Fitting a helical minibinder to a single-strand binding protein

An exposed β-sheet that mixes aromatic rings with charged and small polar side chains poses a chemical problem: a binder must cover the greasy patches without stranding polar groups away from water. The target here, the single-strand binding protein/primosomal replication protein n from Beijerinckiaceae, offered such a surface to two helices of a 63-residue minibinder. All structures and binding effects described here were computed, not measured.

Target sequence: MSAVVLVSGTLFRAPERKTSKAGRSYVSTTLREREGTEARFWQVTAFSDHVIEEFLRLSEGDAIAVQGQFRAELYDSTNGPRISLSVVADHVLVLNQPKKKREPKPPDRKNSQPVRYGDPRPFDDDVSF

Starting binder: SPEIEEKRFELFIYNNRILDGLEKLDAGGLSKEERARIDAEIDATQTKTVNTMIELAALLAAQ

Backbone model:
């Protein structure tokens, strides 16, 4: 039985869906865990479709927690030993959903005119089904 | 098994490269071109890492 970990931090790189040589869909990304004035990096991989979809909704800088199978390995570097930390994520949680500033909307495809407002749907006019 | 140990060693090498690149990006002070090069190197190495992880899992399942 492998160790399981729950770790929180921020996404350091935007997640992207990729396909392995064997044909498996995955996301590979990096979680930055703050530790005082220093950071630790976790290599995060997800193979489960629902976890992949959760990751694809996220952006660099989002605060998250990941849970999954944990591996740590010691490696020698020119500055002494360092630890490689990795998780195969079975779960991801968004910890803080920042309120995104919306860019000023160019004229809405239906709202190129001054808004006389309260009407939410001046462009519901031409749906062909 | 020598095949399993080879894959574990590959993962070790890839993880070292990724961490070195990430630390450079985090430290800052890089030109736009240097950041792009390091980012591309990290991305390519992460792809190799995942392929090696999958191969290793297959070897372990066959034991």

Each trial made substitutions in the parent, meaning the best design so far. Substitutions always refer to the binder, and target residues are identified as such.

1. F12I replaced a ring resting on target Y75, and K48N changed a residue with no lasting target contact. The pair was predicted to improve binding and was carried forward. I12 touched target E73 as well as Y75, N48 stayed free, and binder M53 settled against target T45 and F47. The smaller side chain at 12 may have let the helices seat better, though it was not tested alone.

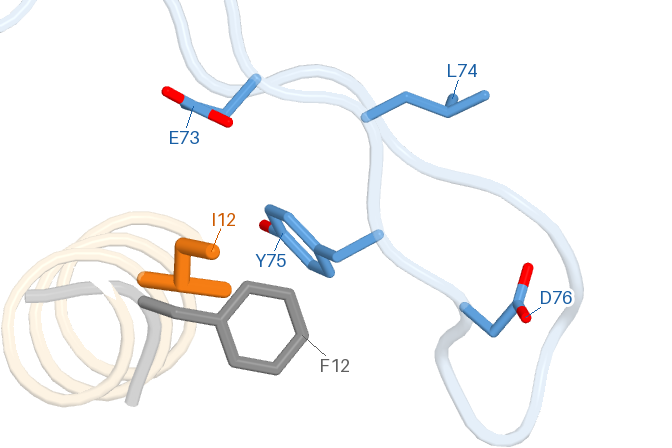
F12I beside target E73 and Y75, with the old side chain gray, the new one orange and target residues blue. Dashes in these pictures mark polar contacts in a single prediction; only those that persist from model to model count as bonds in the text.

2. L19K, D20P and E55Q altered a leucine lying against target F41 and S84 and acids paired with target R82 and K21, respectively. The variant scored far below the parent. None of the new residues held a contact, and binder E23 also lost target R82. A charge in a hydrophobic site and a proline within a helix were both plausible causes.

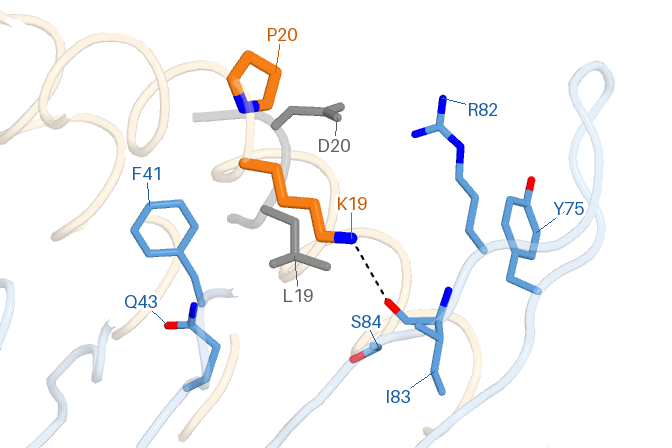
L19K and D20P with target F41, R82 and S84.

3. L22Y enlarged a residue nestled among target F12, T30 and F41, while D43T and E55D changed salt-bridge partners of target R13 and K21. The result was a large predicted loss. Y22 kept its neighbors and hydrogen-bonded to target R13 and T30, and T43 also bonded to that arginine, but binder I42 and D55 were left without their partners. Crowding by tyrosine or the lost ion pairs may have outweighed the new bonds.

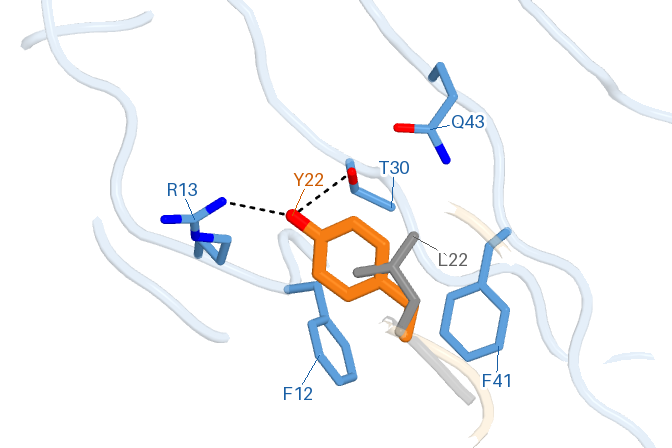
L22Y among target F12, R13, T30 and F41.

4. D20E lengthened the acid paired with target R82, and I42V trimmed a side chain leaning on target R13. Together they were predicted to be deleterious. V42 kept its contact, but E20 only grazed target R82, suggesting that this salt bridge depended on side-chain length as well as charge.

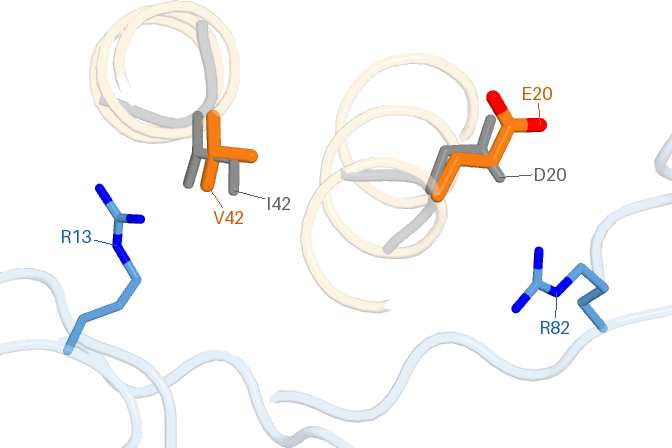
I42V and D20E with target R13 and R82.

5. D39W put a bulky indole in place of an acid paired with target R13. It was predicted to be neutral and was not kept. The binder adopted a different pose, with W39 against target L95, so the tie said little about tryptophan in the original arrangement.

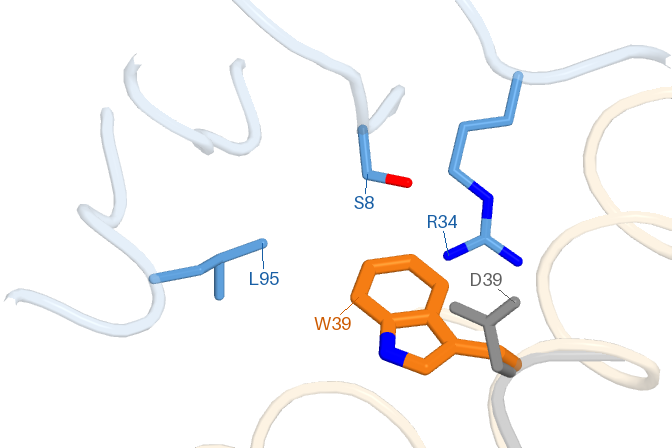
D39W near target S8, R34 and L95, with the parent laid onto the new pose.

6. L19M changed the leucine on target F41 and S84, and I54A shortened a residue covering target R24 and F47. They were predicted to impair binding severely. M19 retained only target F41, A54 fell out of contact, and binder M53 left target T45 and F47. New hydrogen bonds elsewhere apparently could not repay the lost packing.

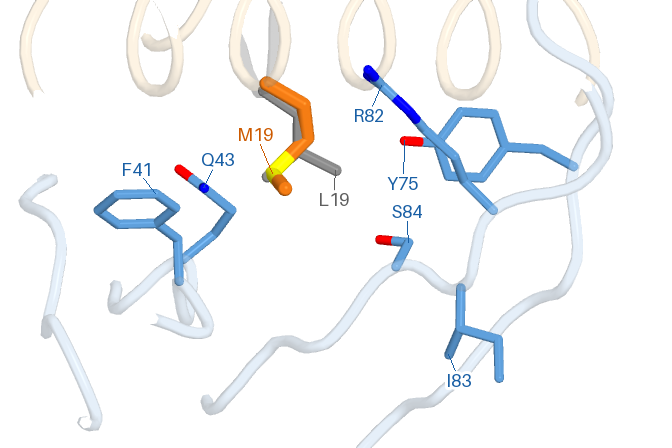
L19M with target F41, Q43 and S84.

7. L22G removed the side chain meeting target F12, T30 and F41, while E23Q neutralized an acid that lay on target F41 and paired with R82. This design scored far below the parent. No reliable pose emerged, so contacts could not be read, but glycine probably both emptied a packing site and loosened the helix.

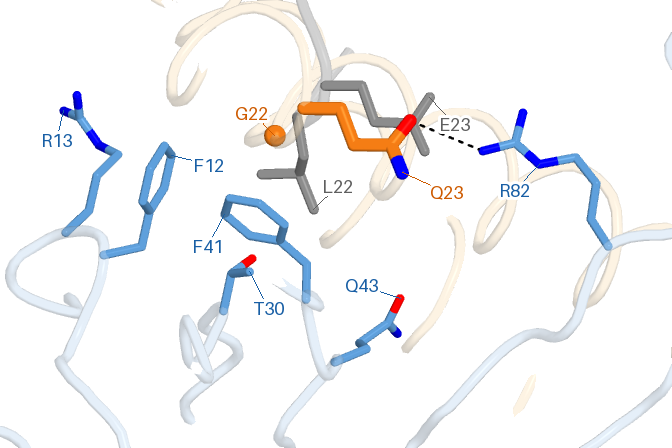
L22G and E23Q with target F12, T30, F41 and R82.

8. D26A removed an acid that touched target F12 and F41 and paired with R32; I42Q and D43I replaced a packing partner and an ionic partner of target R13. A large predicted loss followed. The pose changed, A26 and Q42 held no contacts, and I43 merely brushed target G36. Stripping anchors from both helices at once likely undid the original fit.

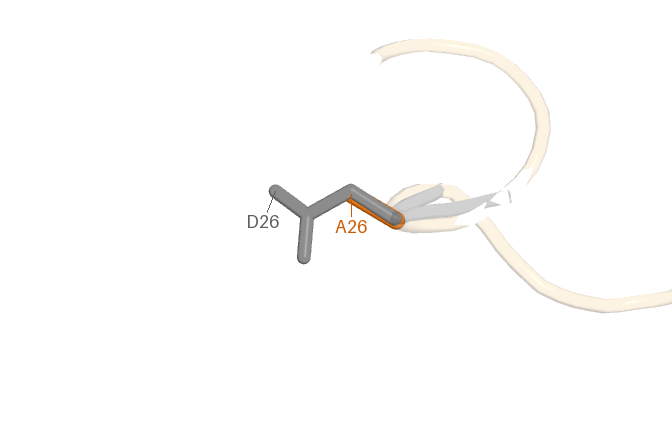
D26A, with the parent laid onto the new pose.

9. L22T placed a smaller, branched residue where leucine met target F12, T30 and F41. It was predicted to be beneficial and became part of the parent. T22 kept the same neighbors, while binder I18 and Q46 reached target Q43, the latter with a hydrogen bond. Reducing bulk while keeping a side chain seemingly allowed a closer approach.

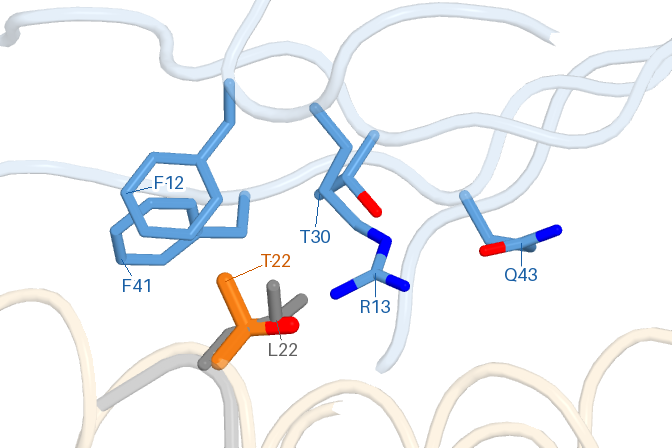
L22T among target F12, T30, F41 and Q43.

10. E23Y replaced the glutamate that lay on target F41 and paired with R82. The variant scored level with the parent, which was retained. Y23 kept the packing without the salt bridge, and binder N16 and L19 engaged target R82, perhaps in compensation.

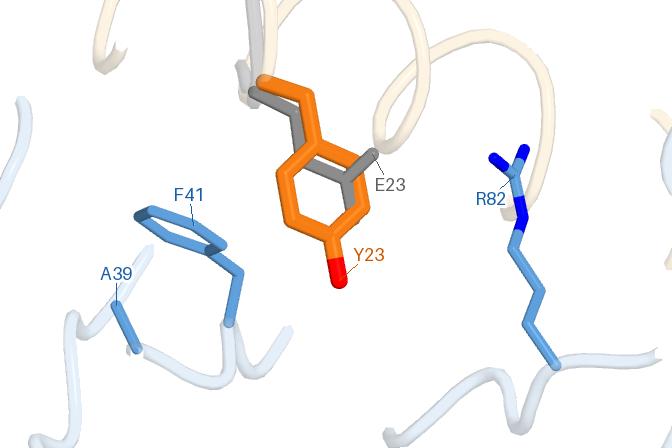
E23Y near target A39, F41 and R82, with the parent laid onto the new pose.

11. I12F restored the original ring where isoleucine touched target E73, and M53Q made a residue on target F47 polar. The combination was predicted to impair binding. Binder F12 returned to target Y75, Q53 only skimmed target T45, and binder I54 lost target R24. This agreed with a preference for isoleucine at 12, although uncovering target F47 could equally have been responsible.

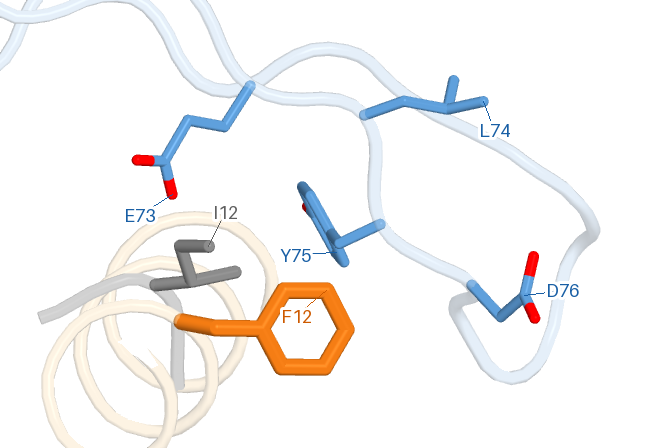
I12F beside target E73 and Y75.

12. V50M lengthened a side chain seated on target Y26 and F47. It was predicted to be strongly deleterious. Yet M50 kept those partners and added target T45, and binder L19 and N51 gained contacts too. The contacts did not explain the loss; methionine may simply have been too long to fit without strain.

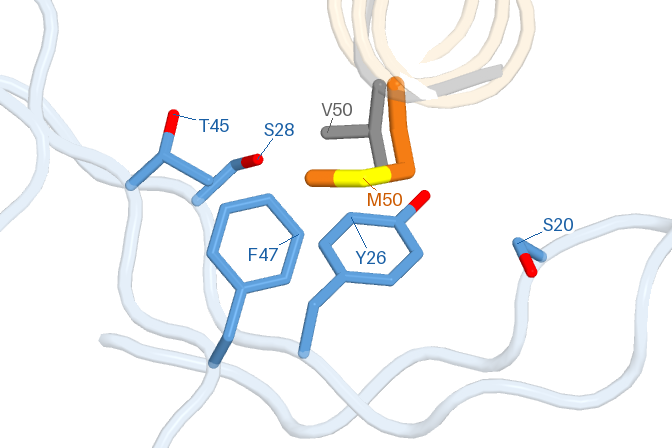
V50M among target Y26, T45 and F47.

13. D43E extended an acid paired with target R13 and K18, T49F enlarged a residue with no stable partner, and N51D charged one bonded to the backbone of target K21. The set gave a predicted gain and was carried forward. E43 lay along target K18, near the like charge of E16 and without its salt bridges. F49 reached target Q43, D51 kept its bond and packed against target K21, and binder L19 spread onto target W42, Q43 and L85. Broader packing may have paid for the lost ion pairs, but no single substitution could be credited.

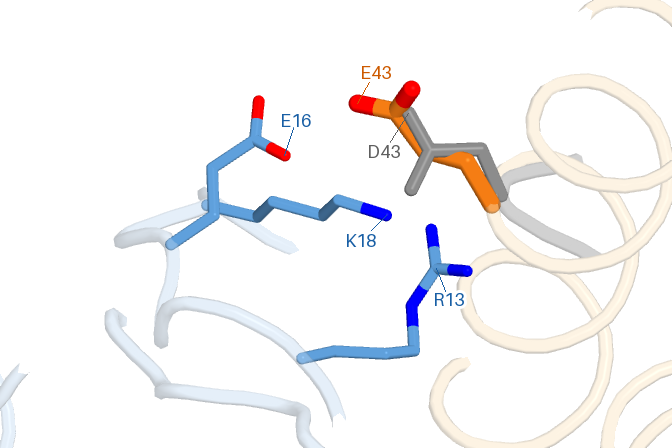
D43E with target R13, E16 and K18.

14. N15A removed an amide hydrogen-bonded to target S84 and the backbone of L85. It scored below the parent. A15 scarcely reached target S84 and other contacts were unchanged, so the missing hydrogen bonds were the likely cause.

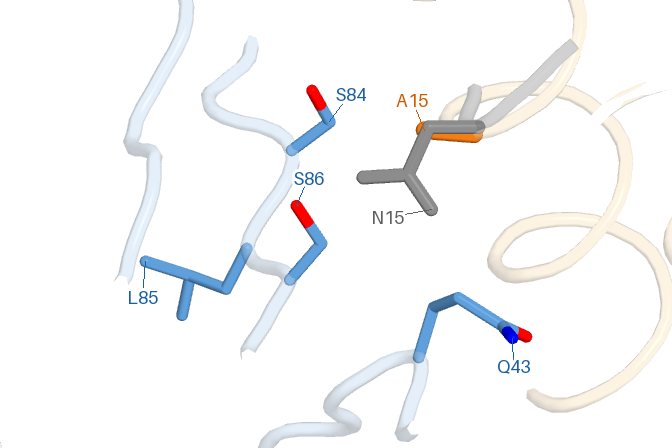
N15A beside target S84 and L85.

15. M53L exchanged the methionine on target T45 and F47 for a branched hydrophobe. The substitution was predicted to be neutral and was set aside. L53 held only target F47, while binder Q46 gained a hydrogen bond to target T30. Covering the ring appeared to be this position's main job.

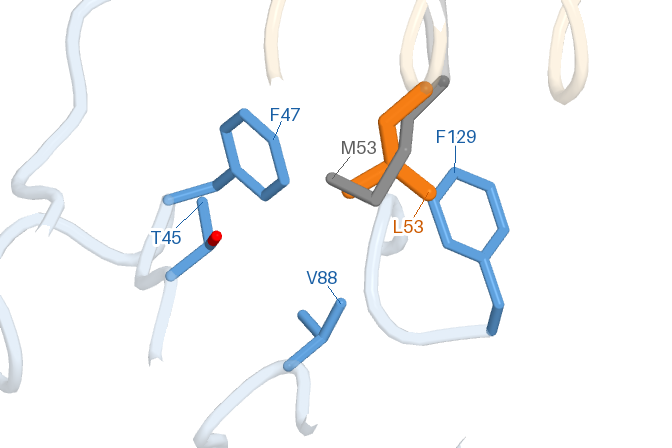
M53L with target T45 and F47.

16. D26Y replaced an acid that lay against target F12, R32 and F41 and formed a salt bridge with the arginine. Predicted binding was essentially unchanged, and the parent stayed. Y26 kept those neighbors, added target A39 and hydrogen-bonded to R32, which plausibly offset the lost ion pair.

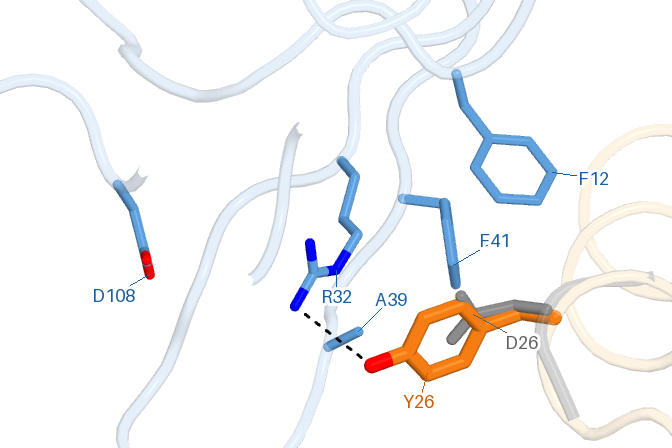
D26Y among target F12, R32, A39 and F41.

17. R8Y removed a positive charge near target R71, and E43Q neutralized the acid lying on target K18 near E16. The pair was predicted to be deleterious. Y8 packed against target R71, but Q43 made only glancing contact with target R13, E16 and K18. The acid's attraction to nearby basic residues may have mattered more than its repulsion, though R8Y could also have contributed.

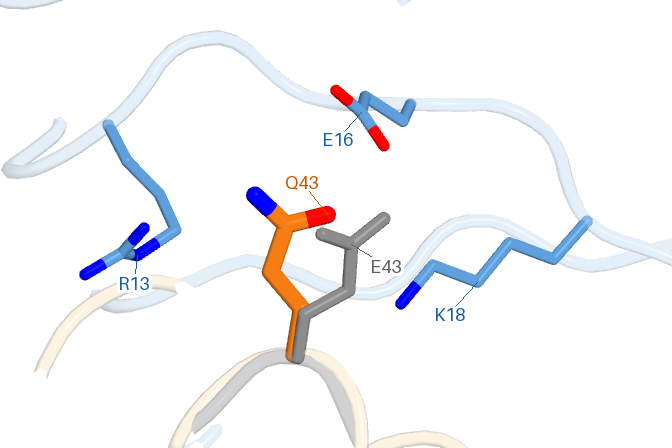
E43Q with target R13, E16 and K18.

The best design came from trial 13 and scored far above the start in predicted binding. It carried F12I, L22T, D43E, K48N, T49F and N51D.

Final binder: SPEIEEKRFELIIYNNRILDGTEKLDAGGLSKEERARIDAEIEATQTNFVDTMIELAALLAAQ

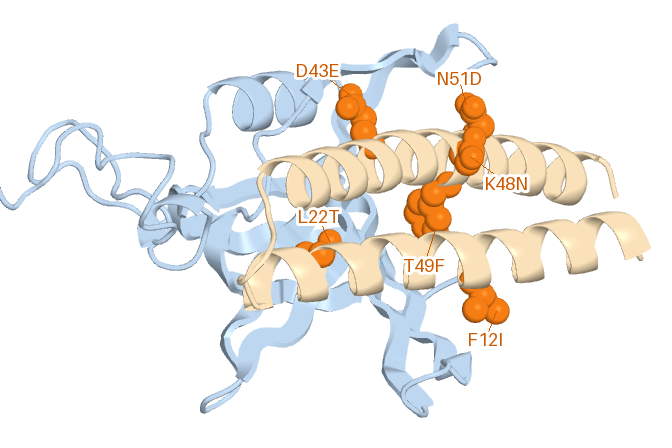
The final complex, with the target pale blue, the binder pale orange and side chains that differ from the start as orange spheres.

On the binder's first helix, the predictions favored leucine at 19 over target F41, a compact threonine at 22 beside target F12 and F41, and asparagine at 15 bonding to target S84 and L85. Combined substitutions also pointed to isoleucine at 12 and a short acid at 20 facing target R82. Positions 23 and 26 accepted either an acid or tyrosine.

On the second helix, they favored hydrophobic cover for target F47: valine at 50, methionine or leucine at 53, and probably isoleucine at 54. Acids at 43 and 51 near the target's lysines and a ring at 49 over target Q43 were favored as a group. The predictions argued against methionine at 50 and, less directly, against proline or glycine within the first helix, charge at 19, a large ring at 22, and removing several anchors at once. Extra contacts alone were a poor guide to predicted binding.